# Side-chain swaps in a minibinder against a NifU family protein

The target is a bacterial SUF system NifU family Fe-S cluster assembly protein.

Target sequence: MDDALRDLYQQTILEHGRKPHNFGRLDPHSHAAKGSNPMCGDRVVVTLTVDGGRVADIRFEGRGCAISQASASIMTDLVKGRPLDEVRTLLDAFTAMATTGETPGGGLAEDDREAIRLMSGIHAFPMRVKCATLGWRTLEAALDNQSQTTTEAQPGKQEAAR

Starting binder sequence: SNFYLFIFILLVEDLSKKQFEKFKEKIEKKAKNINENLKKLLKAMKKFMENGDEAEDELKEEFKKLSEKEIEMVIDIMEEVQQ

Folding the sequences together gives this model.
Amino acid sequence: MDDALRDLYQQTILEHGRKPHNFGRLDPHSHAAKGSNPMCGDRVVVTLTVDGGRVADIRFEGRGCAISQASASIMTDLVKGRPLDEVRTLLDAFTAMATTGETPGGGLAEDDREAIRLMSGIHAFPMRVKCATLGWRTLEAALDNQSQTTTEAQPGKQEAAR
Amino acid sequence: SNFYLFIFILLVEDLSKKQFEKFKEKIEKKAKNINENLKKLLKAMKKFMENGDEAEDELKEEFKKLSEKEIEMVIDIMEEVQQ
């Protein structure tokens, strides 16, 4: 990757922090969770709709540092429209990157690895790792409720007939 | 440029005038001999806080002049002041 192109990609961190994508609350929603980082007082709410095993739409809002806002904004762009198994793969890859600095190679397309790499340097800021992961951990909590709900839920094909 | 630069810019955008004065004070205490690069960084930060986008390129330029040790110190102090 050309250095000028990499710098352009990294500049999108500023956009995500300044004007976060998908900011707000989704109403109605099928899944929701609240996350908090008690160390710094960051709080986030993630709301989403799962339809046909995919993230149909997702929003986030809350009060947090610019890093948590940028990371959550990037997260919503990455997961929107995706099958849940791909969302879980992205979540695992981001968590590994934030804690170790290494992006797992398996199971990800090159574009997805590059998107996760936007935040790859966060491992060098130990006090900010929790800020960067808060949105992703909150999404995980929301999806775990769907897993419990999915075991009780009807097949979705008649739901789409509305 | 790099991830540290863009994170630093976002942190400066969240910085209040009171926090900036505390940041400046801590830089001066911890950098026994505050050098020209750190002085220029502080001036660029103040300009950016006052003028926004017009001063962003100057702030980027001054941050890129810092050594790795200076970057680490600047980021650590920023975290202290904003926490």

All structures and binding outcomes described here were computed, not measured.

## Trial 1: F6M and L11R

In the binder's first helix, F6 lay against target Q10, Q11 and L14, and L11 against target I67 and R128. Swapping them for methionine and arginine was predicted to be severely damaging, and the starting design remained the parent sequence. The variant could not be placed reliably on the target. An arginine beside target R128 may have been repelled, although losing the ring at position 6 could also have mattered.

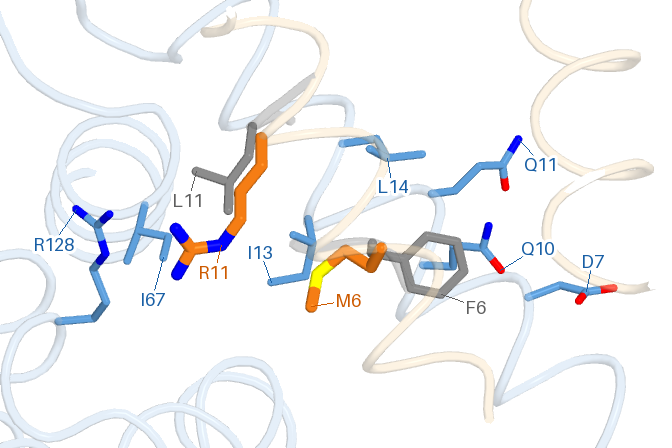
F6M and L11R near target Q10, L14, I67 and R128, with old side chains gray, new ones orange and target residues blue. These views use one predicted model apiece and draw its polar contacts as dashes; the discussion ignores those that don't recur across predictions.

## Trial 2: I7L and F48I

Binder I7, in the first helix, contacted target I67, while F48, in the third, only grazed target R18. The swaps were predicted to be tolerated but offered no clear gain, so neither was kept. L7 added contacts with target M119, G121, I122 and F125, while binder F3 lost its hold on target I13, M119 and G121. I48 had no lasting contact. Packing seems to have been redistributed rather than improved.

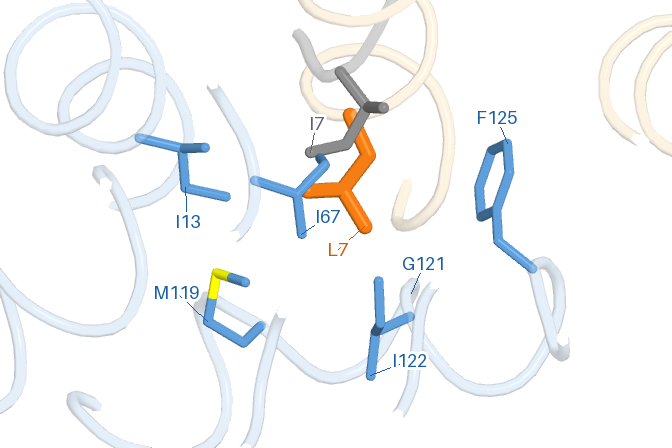
I7L among target I67, M119, I122 and F125.

## Trial 3: L10F and D14I

Further along the first helix, binder L10 rested on target L14 and A66, and binder D14 hydrogen-bonded to the backbone of target A66. Predicted binding was sharply reduced, and the swaps were discarded. No dependable pose emerged. Phenylalanine may have crowded the site, and isoleucine's side chain cannot form a hydrogen bond.

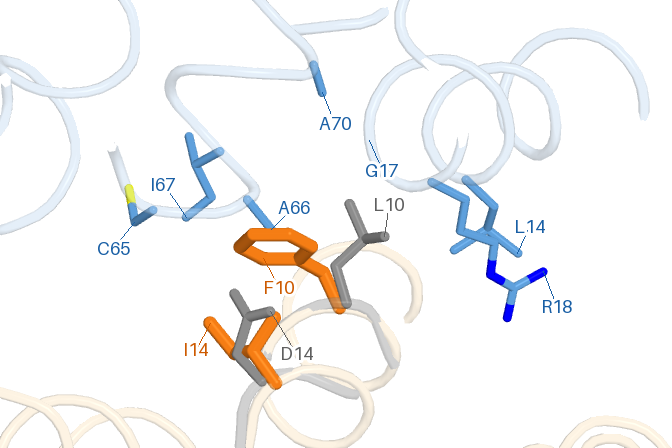
L10F and D14I, overlaid on the earlier design's pose, near target L14, A66 and I67.

## Trial 4: Y4W and E79K

Binder Y4, in the first helix, touched target A124 and F125, and E79, in the fifth, touched target M127. The result was a large predicted loss, and the parent sequence stood. With the complex too uncertain to interpret, either tryptophan's bulk or a positive charge near target R128 could have been responsible.

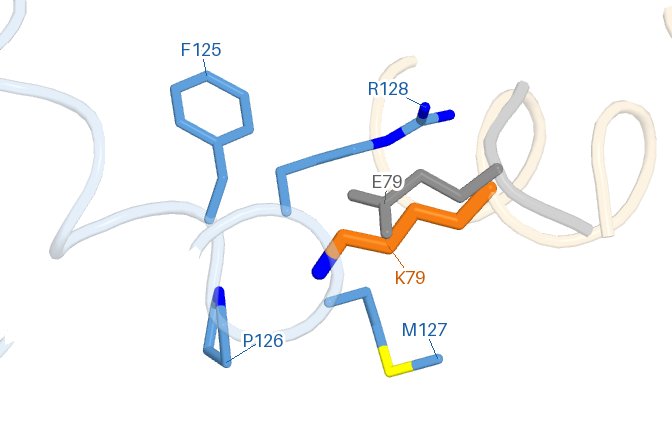
E79K, overlaid on the earlier design's pose, near target F125, M127 and R128.

## Trial 5: N2M and E13P

Binder N2, in the opening loop, brushed target D7 and Q10, while the helical E13 formed a salt bridge with target R18. Predicted binding was reduced, and neither swap was retained. M2 only skimmed target Q10, P13 made no stable contact, and binder D14 lost its hydrogen bond to target A66. Proline removed the charge and probably disturbed the helix too.

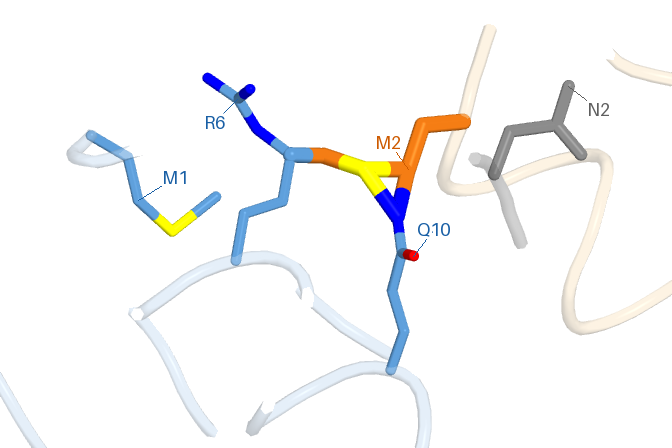
N2M near target M1, R6 and Q10.

## Trial 6: Y4F and Q83S

These swaps removed the hydroxyl from binder Y4, which lay on target A124 and F125, and shortened the terminal Q83, which had no regular partner. Predicted binding was essentially unchanged, so the parent sequence stayed. F4 kept only the target F125 contact, S83 remained free, and the backbone of binder N2 gained a hydrogen bond to target Q10. The hydroxyl appeared dispensable in this setting.

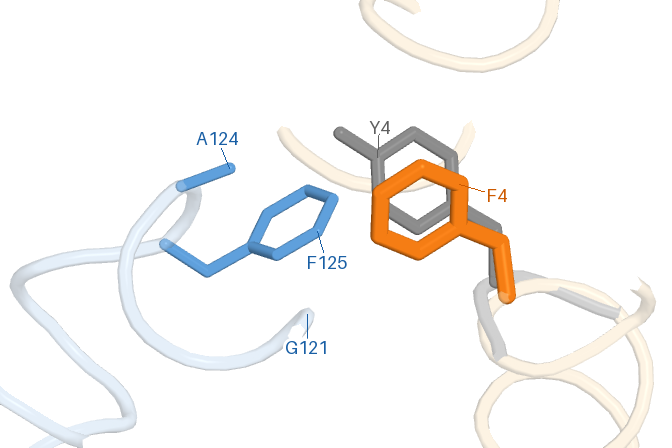
Y4F beside target G121, A124 and F125.

## Trial 7: S1A and E13N

Binder S1 lightly touched target D7 and Q10 from the tip of the chain, and E13 was paired with target R18. These swaps were predicted to be damaging and were dropped. A1 had no persistent contact, N13 scarcely reached target R18, and packing shifted around binder F3, Y4 and I7. Losing the salt bridge was a likely cause, since asparagine is shorter and uncharged.

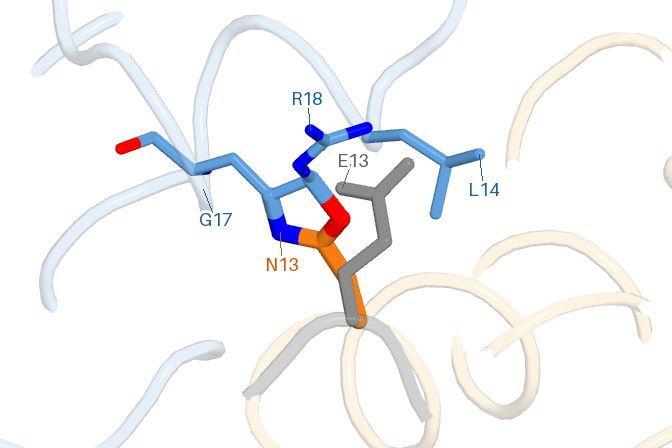
E13N near target L14, G17 and R18, with the old binder overlaid on the new pose.

## Trial 8: S1Y and I9T

Binder S1 made only glancing contacts, whereas I9, in the first helix, leaned on target L14. A large predicted loss followed, and the pair was rejected. The variant had no trustworthy pose. Threonine is smaller and more polar than isoleucine and may have covered target L14 poorly, but an effect of the terminal tyrosine could not be excluded.

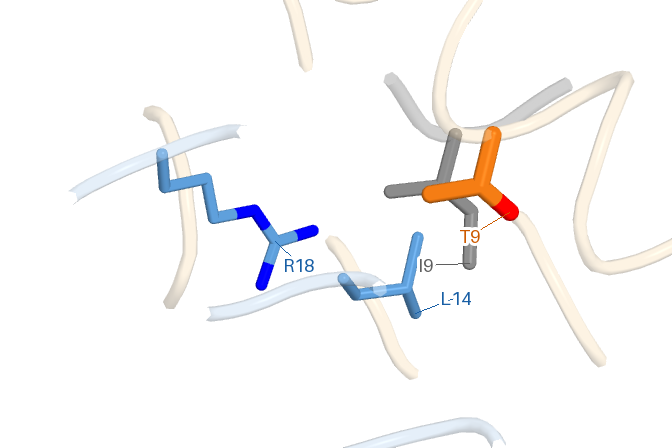
I9T near target L14 and R18.

## Trial 9: F6L and I9L

Binder F6 and I9 both touched target L14, with F6 also spanning target Q10 and Q11. Placing leucine at both positions reduced predicted binding, and the parent sequence was retained. L9 still met target L14, while L6 contacted target I13 and L14 but neither glutamine. This suggested that a ring covered that stretch of target helix better.

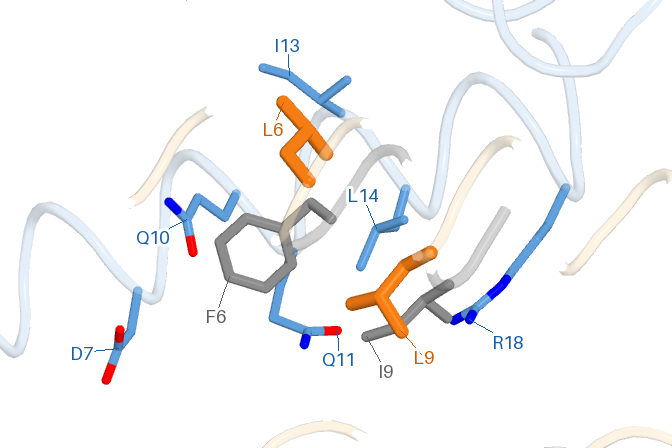
F6L and I9L facing target Q10, Q11, I13 and L14.

## Trial 10: E13Y and Q82H

Binder E13 held its salt bridge to target R18, and Q82, in the fifth helix, just reached target R128. The swaps brought a predicted loss and were set aside. Y13 packed against target R18 and H82 against target R128, but the salt bridge was gone. Every replacement of E13 had now accompanied a loss, pointing to its charge, although none was tested alone.

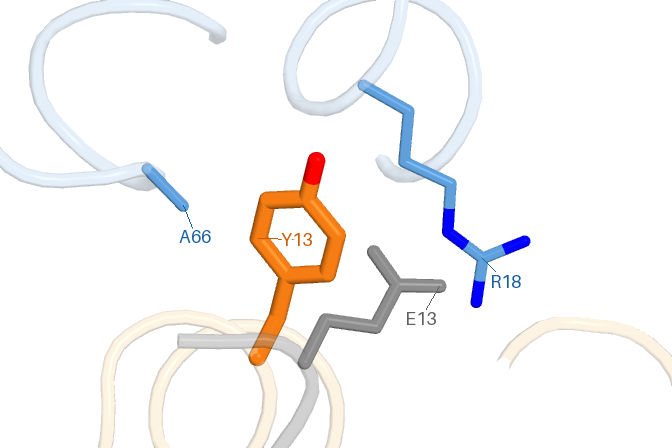
E13Y near target R18 and A66.

## Trial 11: F3P and F6Y

Binder F3, in the opening loop, lay across target I13, L118, M119, G121, I122 and F125, while F6 contacted target Q10, Q11 and L14. Predicted binding was greatly improved, and this variant became the parent sequence. Y6 kept those contacts, added target D7 and I13, and hydrogen-bonded to D7. P3 merely brushed target Q10, S120 and G121, while binder S1, Y4 and I7 picked up target R6, G121 and M119, respectively.

Tyrosine plausibly suited this partly polar surface by keeping the ring and adding a hydroxyl. Proline may also have steadied the start of the helix, so neither swap could take sole credit.

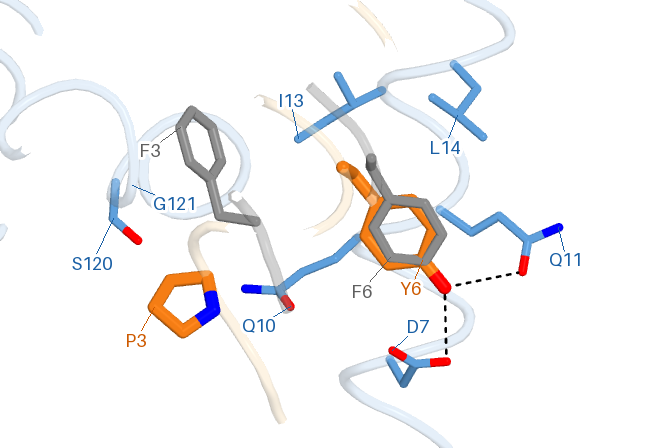
F6Y and F3P near target D7, Q10, Q11, L14 and G121.

## Trial 12: P3S and D14F

Binder P3 touched the target only lightly, and D14 hydrogen-bonded to the backbone of target A66. The pair was predicted to be highly damaging and was not carried forward. No convincing pose was found. As in trial 3, a hydrophobic replacement for D14 accompanied a large loss, though serine may also have loosened the binder's opening loop.

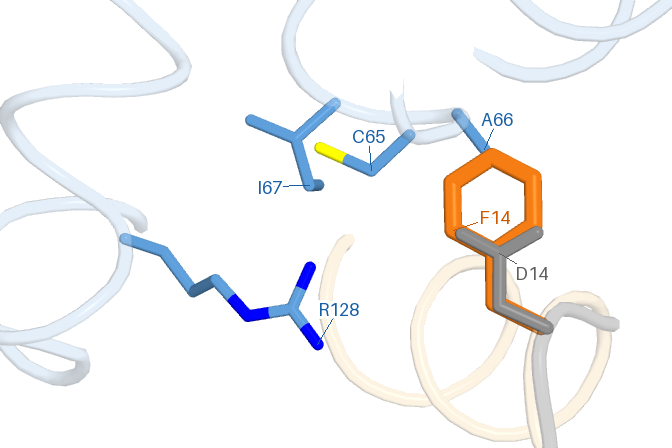
D14F, overlaid on the earlier design's pose, near target C65, A66, I67 and R128.

## Trial 13: K64R and E72M

Binder K64, in the fourth helix, grazed target D7, and E72, in the fifth, had no consistent target contact. The swaps were predicted to be advantageous, and both entered the parent sequence. R64 formed a salt bridge with target D7, while M72 stayed off the interface and binder I7 lost contact with target I67 and M119. Arginine's longer reach probably helped, although an indirect contribution from M72 remained possible.

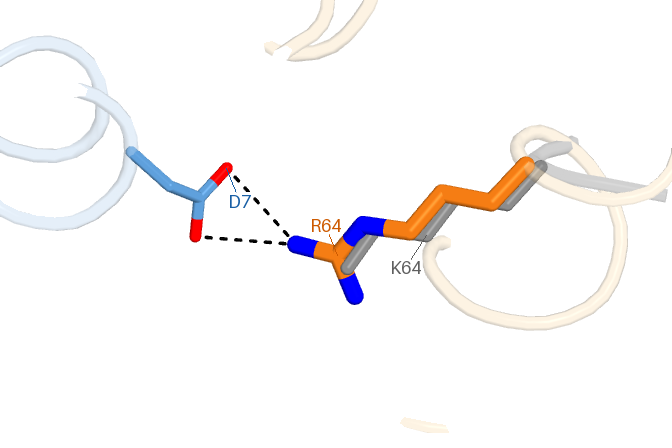
K64R beside target D7.

## Trial 14: D53E and I75M

Binder D53, in the fourth helix, did not engage the target, while I75, in the fifth, sat against target A124 and F125. Predicted binding fell, and both swaps were abandoned. E53 gained a salt bridge to target R18, but M75 kept only target F125. Binder E13 and E56 already paired with R18, so another acid may have added too little to offset poorer packing.

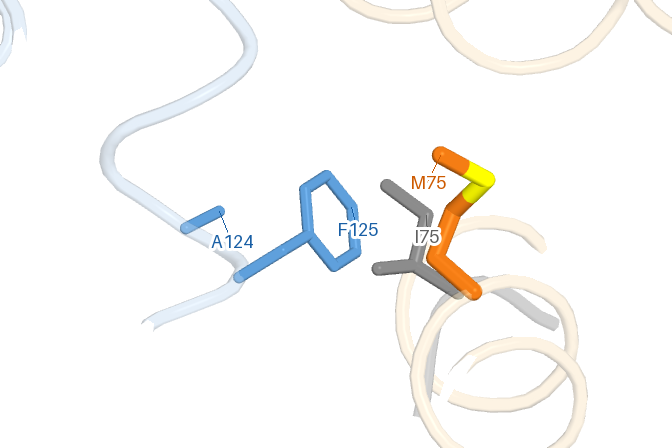
I75M against target A124 and F125.

## Trial 15: N2Y and E56D

Binder N2 skimmed target Q10, and E56, in the fourth helix, formed a salt bridge with target R18. The outcome was a predicted loss, leaving the parent sequence in place. Y2 still brushed target Q10, D56 kept the bridge, and binder I7 regained target I67 and M119. These contacts did not explain the loss.

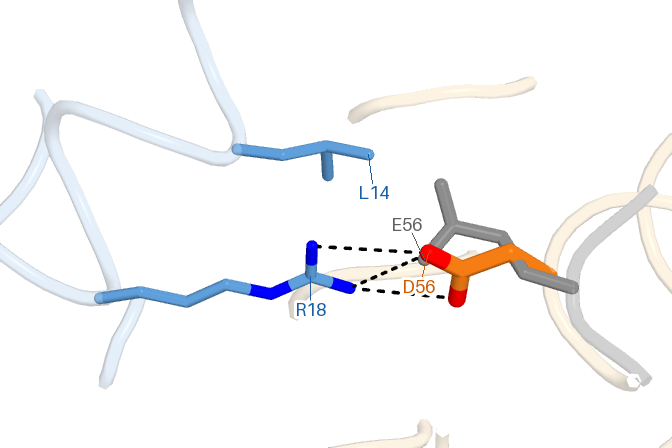
E56D near target L14 and R18.

## The final design

The best design came from trial 13. It carried F3P, F6Y, K64R and E72M, and its predicted binding was far better than the starting design's.

Final binder sequence: SNPYLYIFILLVEDLSKKQFEKFKEKIEKKAKNINENLKKLLKAMKKFMENGDEAEDELKEEFRKLSEKEIMMVIDIMEEVQQ

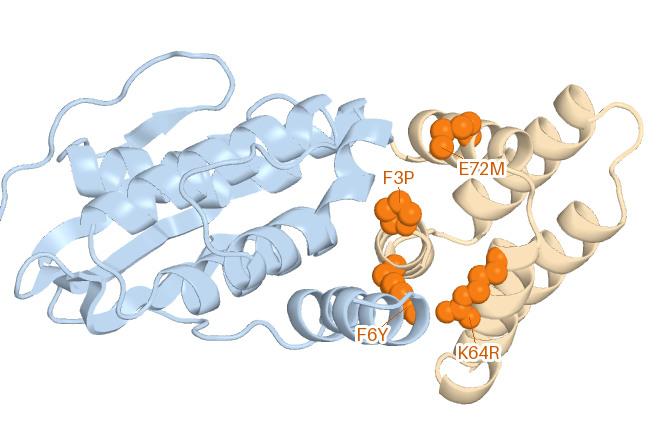
The final complex, with the target pale blue, the binder pale orange and side chains that differ from the start shown as orange spheres.

## What this target wants from a binder

The predictions favored a hydrophobic face on the binder's first helix: I9 and L10 against target L14, L10 and L11 against target I67, and I7 against target I122 and F125. An aromatic residue at binder position 4 and isoleucine at 75 covered the target A124 and F125 region. At binder position 6, tyrosine did best, alongside proline at 3, hydrogen-bonding to target D7 and Q11 in the final model.

Around this core, the predictions favored complementary charges: glutamates at binder positions 13 and 56 for target R18, and arginine at 64 for target D7.

With the caveat that swaps always came in pairs, the predictions argued against removing the acid at binder position 13, placing hydrophobic residues at 14, losing the ring at 6, or adding positive charge at 11 or 79, near target R128. Extra contacts alone did not ensure a predicted gain.